# Shaping a nanobody against a ribonuclease P protein

The surface covered by this nanobody was a stretch of beta sheet, bordered by helices and loops, on the ribonuclease P protein component of a Saprospiraceae bacterium. It mixed aromatic and aliphatic side chains with serines and positively charged residues.

Target sequence: MADLNLGSNQRLKHQKLIARLFKEGHSLFSYPFKLLWLPVESRSGSPFLFSVSIPKKTFPLAVQRNRLKRQTREAFRLQQLDIPEYPGRSVALMYIYVGKEAISYTSIDRSIRYLTKLLKKSIRKSNPPDV

Starting nanobody: QVQLQESGGGLVQPGGSLRLSCAASGSSSSILQKGWYRQTPGNQRELVATIELFDRTIYADSLKGRFTISRENAENTVYLQMNSLKPEDTAIYYCKYLISYTVFDFEDYWGQGTQVTVSS

Predicted structure:
Amino acid sequence: MADLNLGSNQRLKHQKLIARLFKEGHSLFSYPFKLLWLPVESRSGSPFLFSVSIPKKTFPLAVQRNRLKRQTREAFRLQQLDIPEYPGRSVALMYIYVGKEAISYTSIDRSIRYLTKLLKKSIRKSNPPDV
Amino acid sequence: QVQLQESGGGLVQPGGSLRLSCAASGSSSSILQKGWYRQTPGNQRELVATIELFDRTIYADSLKGRFTISRENAENTVYLQMNSLKPEDTAIYYCKYLISYTVFDFEDYWGQGTQVTVSS
């Protein structure tokens, strides 16, 4: 189980929310990440519930997975203020690494920046002004 | 099983153009990324271009905009338009699809390759 090093109220760990994310979540992609996102009822007051999944099949050593998780968390932390909040809800986020090899922090940061742009557009479409 | 079929390769003179295509058949779930790679004798496969589900494109720096990747939304097909071809572009060109079958299952699929020969 990955420790995402965000505060406990910002971590995506609720089993029912995770199941909803897999079933109902919207997908975005920017290599090497697939991003699942879904607005959910706020349980902690946090605007985001963040998680990173690094497959053990691809990276059997925990040190490799933990390095990728830390780099992804840092890139997200630097970008999170650019993500518009969903009024009255938290946004569940899961970044899934699909690459076969580890990549540089610069490449991770570039992907997270691109996904942040896509997420911003997607949140705006999901919450149109005349709702 | 997903199968990839390249077409469009062949012999061309320097300065000419070719358009490669790659069609996917068989079971296809969520296709996350489509791409083109090339391999010259004695060298490893190198990236040419990729296009992602949300149309982010990445090109090898050395191609200087001579190559354009595109896709057909109604078909599982990716194209590579190659212009201003040079003898150094002579290679076997491979398509690759990254496919997601489930939330956590991802597989790379490679085509058999198509030869592009640029000869003076």

All structures and outcomes here were computed, and none was measured in an experiment. Residues are numbered sequentially along each chain, not by an antibody scheme, and belong to the binder unless marked as the target's.

In the starting model, L32 of CDR1 rested on target F29. CDR2 met the strand around that residue and a nearby helix through E52, F54 and R56, while CDR3 reached target F22, Y31, K34, I96 and V98.

Trial 1. F54T+D55F changed two CDR2 neighbors: F54 lay against target S27, L28, F29 and L118, and D55 grazed target Y114. Predicted binding was reduced relative to the starting design. The variant could not be placed reliably, so its contacts were unknown. Threonine may have been too small to cover the largely hydrophobic patch under the ring.

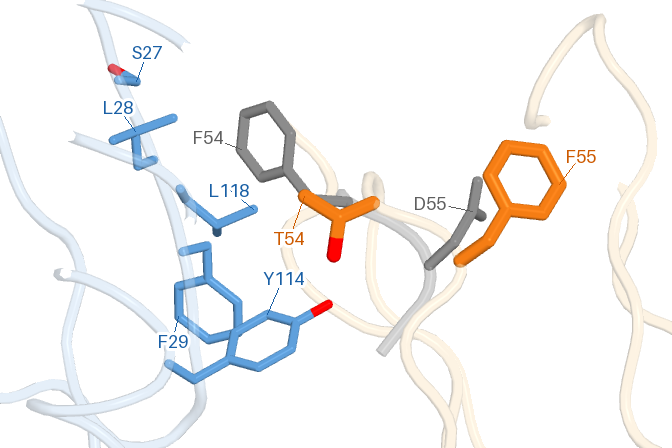
F54T+D55F overlaid on the earlier pose near target F29, Y114 and L118, with old side chains gray, new ones orange and target residues blue. Throughout, dashed lines are the polar contacts of just the one model drawn; some don't hold up in repeat predictions, and the text doesn't count them.

Trial 2. E52N+F54Q replaced the same ring along with E52, which touched target F29 and S30 and hydrogen-bonded to the backbone of target Y31. The pair was predicted to be deleterious. No dependable pose emerged, perhaps because the two amides supplied neither the charged hydrogen-bond acceptor nor the aromatic surface.

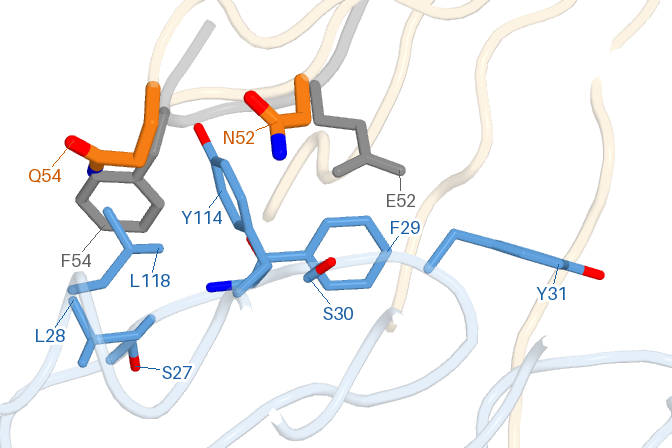
E52N+F54Q superimposed on the earlier pose beside target F29, S30, Y31 and L118.

Trial 3. In CDR3, S100Y+D105V altered a serine hydrogen-bonded to target K34 and an aspartate with no lasting contact. Predicted binding was reduced, and the binder's position became uncertain. A bulky tyrosine may have fitted poorly beside the lysine, though either mutation could have been responsible.

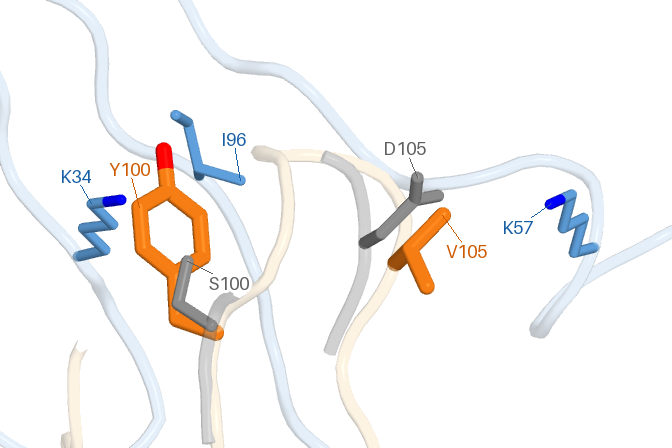
S100Y+D105V overlaid on the earlier pose near target K34, K57 and I96.

Trial 4. F54W+V103L+D105S enlarged the CDR2 ring, lengthened a valine resting on target F22 and replaced the free D105. The combination was predicted to be deleterious. Crowding by the larger side chains was one possible cause, but there was no trustworthy pose to check.

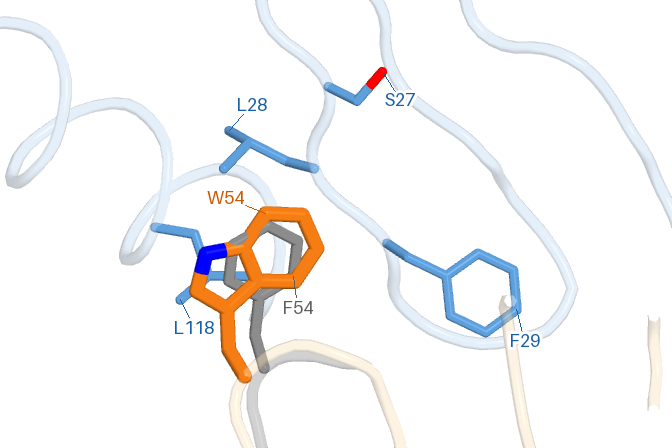
F54W with target S27, L28, F29 and L118.

Trial 5. S100E+F104L changed the serine bonded to target K34 and a phenylalanine lying on target F22 and I96. Predicted binding improved, making this the best design so far. E100 formed a salt bridge with target K34, and L104 kept both hydrophobic partners, although F54 lost contact with target S27, F29 and L118. The new charge pair was the likeliest explanation, but it was not tested alone.

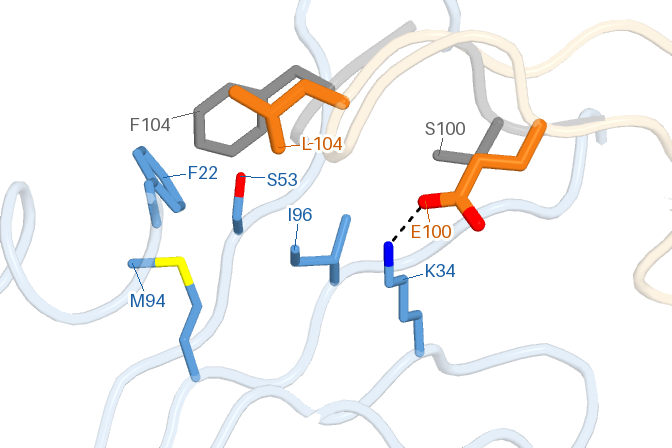
S100E+F104L with target F22, K34 and I96.

Trial 6. E52K+I58M reversed the charge of the glutamate bonded to the backbone of target Y31 and swapped an isoleucine that had no stable contact. Predicted binding was greatly reduced, with no reliable placement. Lysine's charged amine cannot accept a hydrogen bond as a carboxylate does, which probably mattered here.

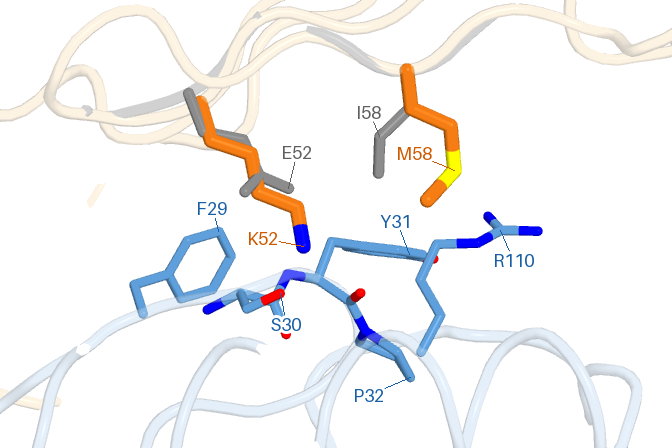
E52K+I58M superimposed on the earlier pose near target S30, Y31 and R110.

Trial 7. D55G+D108F removed two aspartates: D55 by now had no persistent contact, and D108 in CDR3 only brushed target K100. The pair was predicted to be beneficial and was carried forward. F108 settled against target Y31 and K100, plausibly because a ring can pack with both a tyrosine and the hydrocarbon stem of a lysine. G55 just reached target Y114, E52 gained a hydrogen bond to target S30, and F54 recovered target F29 and L118, so glycine may have helped CDR2 to seat. L98 slipped off target Y31.

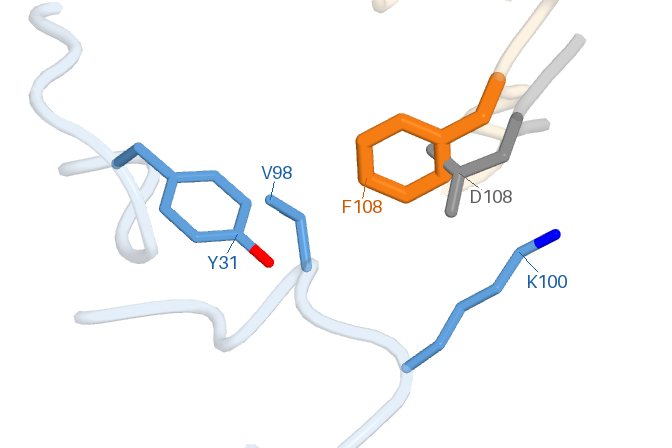
D108F with target Y31, V98 and K100.

Trial 8. E52R alone replaced a glutamate that now touched target F29 and hydrogen-bonded to target S30 and the target Y31 backbone. It was predicted to be strongly deleterious, and no credible pose remained. Together with trial 6, this suggested that the site favored an acceptor and did not tolerate a long, positive side chain.

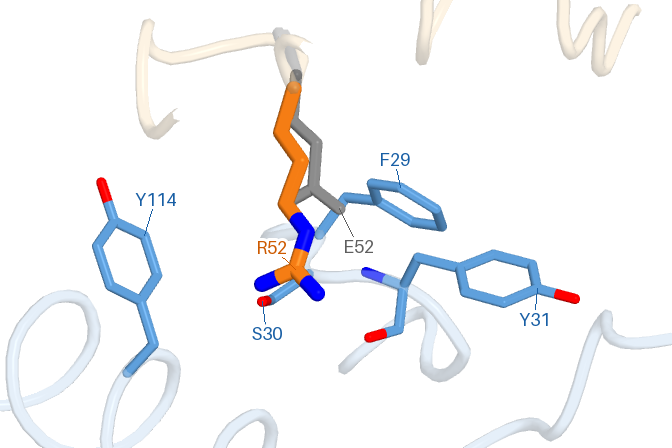
E52R overlaid on the earlier pose beside target F29, S30, Y31 and Y114.

Trial 9. K34Q+F108D changed the binder's own K34, which made no lasting contact, and reverted the phenylalanine lying against target Y31 and K100. Predicted binding was reduced. Q34 found no partner and D108 only skimmed target K100. L98 regained target Y31, but CDR2 lost two hydrogen bonds and its contact with target L118. This partial mirror of trial 7 pointed to the value of F108, without excluding an effect of K34Q.

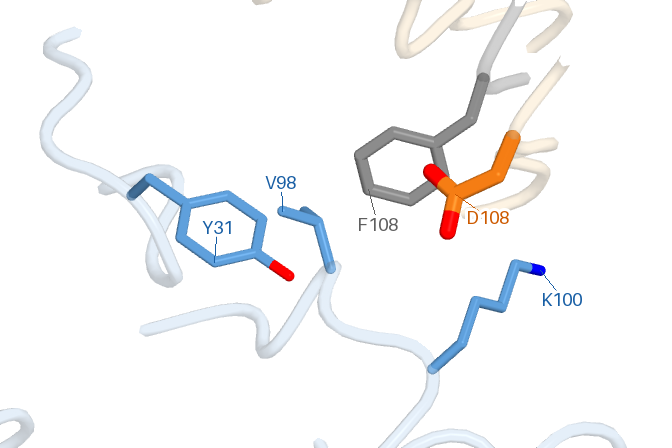
F108D with target Y31, V98 and K100.

Trial 10. L32T+L104Y+F106L altered three hydrophobic residues: L32 on target F29, L104 on target F22 and I96, and F106 on target K34 and V98. Predicted binding was sharply reduced, and the complex could not be modelled with confidence. Added hydroxyls and mismatched sizes may have disrupted nonpolar packing, but no single mutation could be blamed.

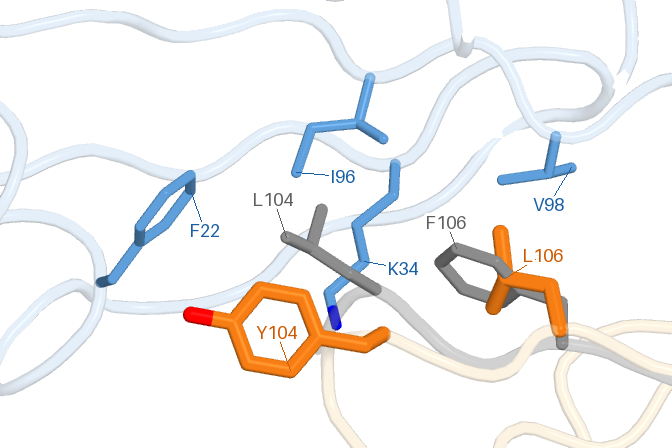
L104Y+F106L superimposed on the earlier pose near target F22, K34, I96 and V98.

Trial 11. Y101R exchanged a CDR3 tyrosine that had no consistent contact with the target. The mutation was predicted to be beneficial and was kept. R101 had no such contact either, so the effect was presumably indirect, perhaps through the shape of the loop. Target K100 gained a hydrogen bond with the F106 backbone and a salt bridge with E107, and L98 returned to target Y31. Meanwhile, Q33 eased away from target Y31 and V103 from target L36.

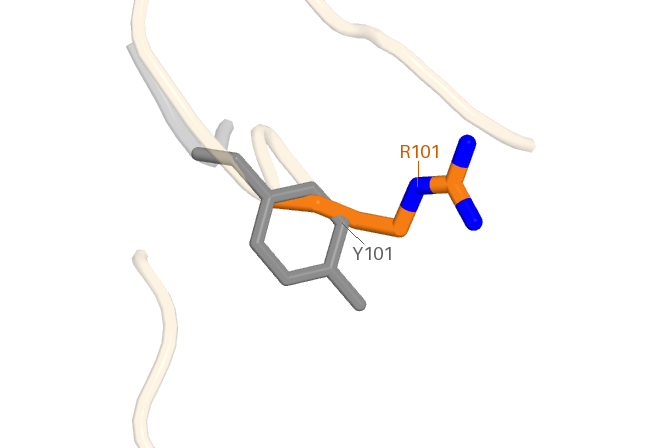
Y101R, with no target residue near enough to be drawn.

Trial 12. S28V+V103I changed one residue in CDR1 and one in CDR3, neither then in regular contact with the target. Predicted binding was essentially unchanged, and the pair was not kept. V28 stayed clear of the interface, while I103 met target F22 and F54 picked up target S27. These extra contacts apparently added little.

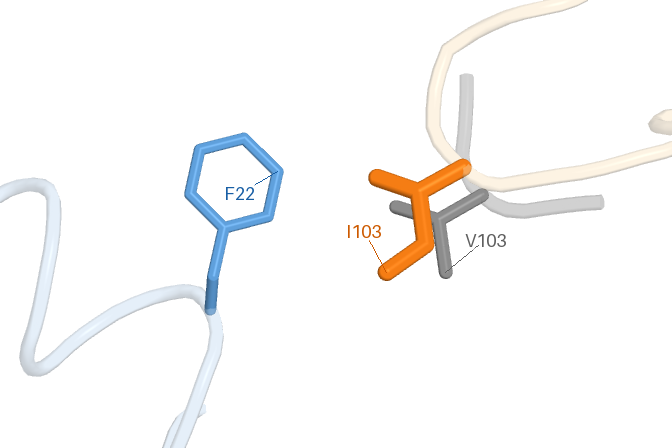
V103I beside target F22.

Trial 13. Q33M+V103I+D105R replaced a CDR1 glutamine that grazed target Y31 and two CDR3 residues without stable contacts. Predicted binding improved, and all three entered the best design so far. M33 packed against target Y31, I103 only brushed target F22, and R105 had no regular partner; the salt bridge from E107 to target K100 disappeared. Methionine's flexible, nonpolar chain suits an aromatic neighbor, making it a plausible contributor, although its share was not isolated.

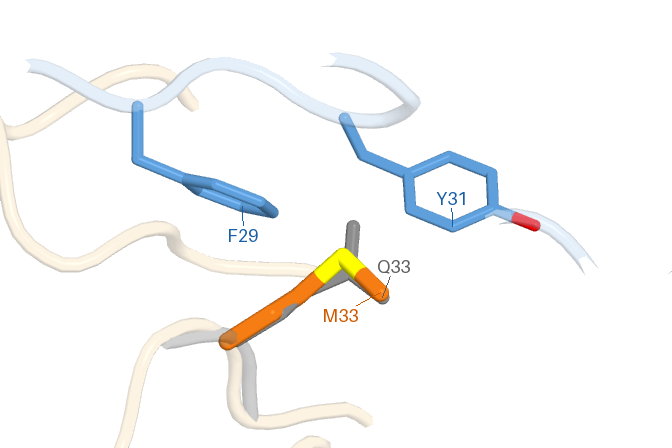
Q33M with target F29 and Y31.

Trial 14. G55L+L98T changed the glycine at the edge of target Y114 and a leucine nestled against target F29 and Y31. The pair was predicted to be highly deleterious. L55 still only skimmed target Y114, whereas T98 lost both aromatic partners and F108 also came off target Y31. The shorter, polar threonine probably broke up a hydrophobic cluster, though losing glycine's flexibility may have added to the cost.

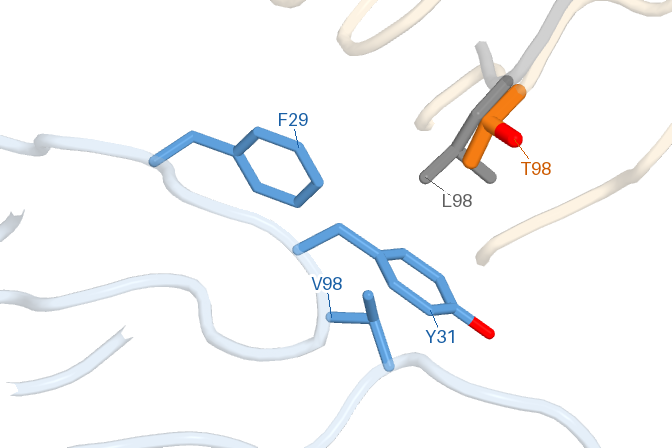
L98T with target F29, Y31 and V98.

Trial 15. E52T+F54V+R56W rewrote the contact face of CDR2. E52 and R56 both hydrogen-bonded to target S30 and the target Y31 backbone, R56 also lay along target R110 and Y114, and F54 covered target L28, F29 and L118. Predicted binding was greatly reduced, leaving no dependable pose. Removing the polar network and the neighboring ring together was probably too much to compensate for.

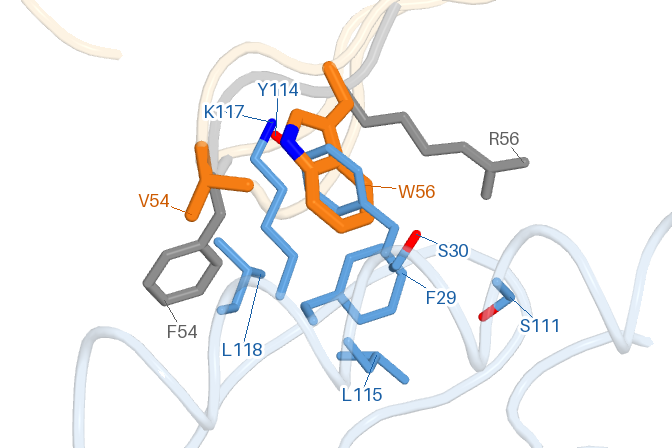
F54V+R56W overlaid on the earlier pose near target F29, S30, Y114 and L118.

Trial 16. R56E+L104A+F106Y reversed that arginine's charge, trimmed the leucine on target F22 and I96, and added a hydroxyl to the ring on target K34 and V98. The set was predicted to be strongly deleterious. With the binder's placement unresolved, lost hydrogen-bond donors at 56 and lost packing at 104 remained only plausible causes.

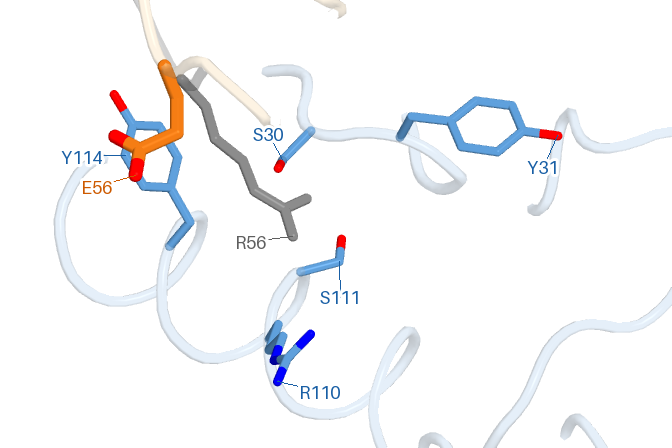
R56E superimposed on the earlier pose beside target S30, Y31, R110 and Y114.

Trial 17. E52D+R56P changed both residues bonded to target S30 and the target Y31 backbone. Predicted binding was reduced by a wide margin. D52 kept target F29 and the backbone bond but no longer reached target S30. P56 retained only packing against target Y114, while I58 picked up target R110. Aspartate's shorter reach and proline's lack of hydrogen-bond donors likely dismantled most of the network.

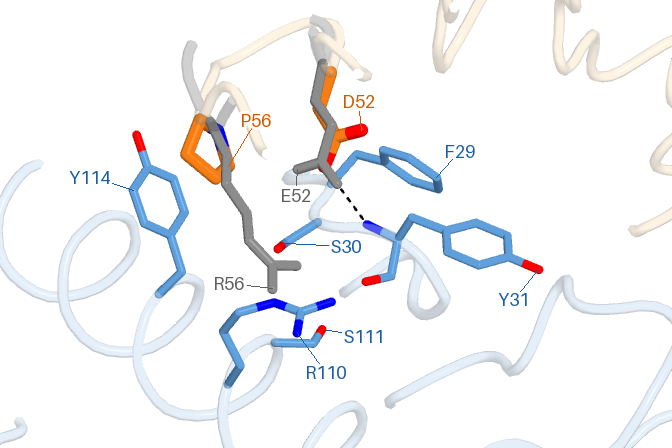
E52D+R56P with target F29, S30, Y31, R110 and Y114.

The best design overall came from trial 13. It carried Q33M+D55G+S100E+Y101R+V103I+F104L+D105R+D108F, and its predicted binding was greatly improved over the start, with a confidently modelled interface.

Final nanobody: QVQLQESGGGLVQPGGSLRLSCAASGSSSSILMKGWYRQTPGNQRELVATIELFGRTIYADSLKGRFTISRENAENTVYLQMNSLKPEDTAIYYCKYLIERTILRFEFYWGQGTQVTVSS

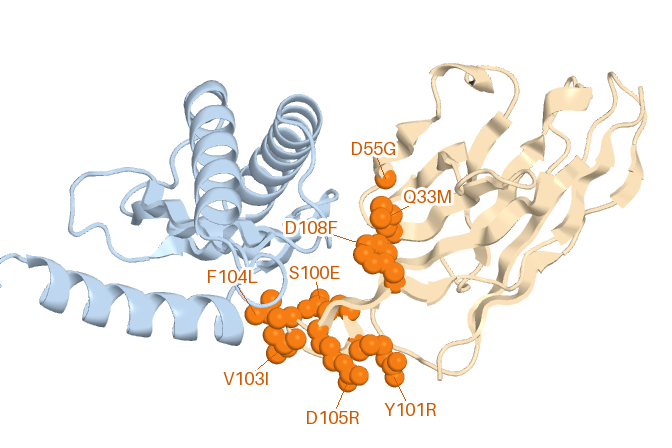
The final complex, with the target pale blue, the binder pale orange and the side chains that differ from the start as orange spheres.

Against this target, the predictions favored a polar anchor surrounded by hydrophobic packing. The anchor was a glutamate at 52 and an arginine at 56, both hydrogen-bonded to target S30 and the target Y31 backbone. Around it, L32, M33, F54, L98 and F108 covered target F29 and Y31. Further along, the preferred designs placed a leucine at 104 on target F22 and I96, a phenylalanine at 106 on target K34 and V98, and an acid at 100 opposite target K34. They also carried glycine at 55 and arginine at 101, which may have helped through loop shape.

The predictions disfavored a positive charge at 52, and every variant that replaced F54 or R56. They also went against variants with small or polar residues at 32, 98, 104 or 108. Most of those mutations came in groups, so the evidence was firmer for preserving each patch than for any single position within it.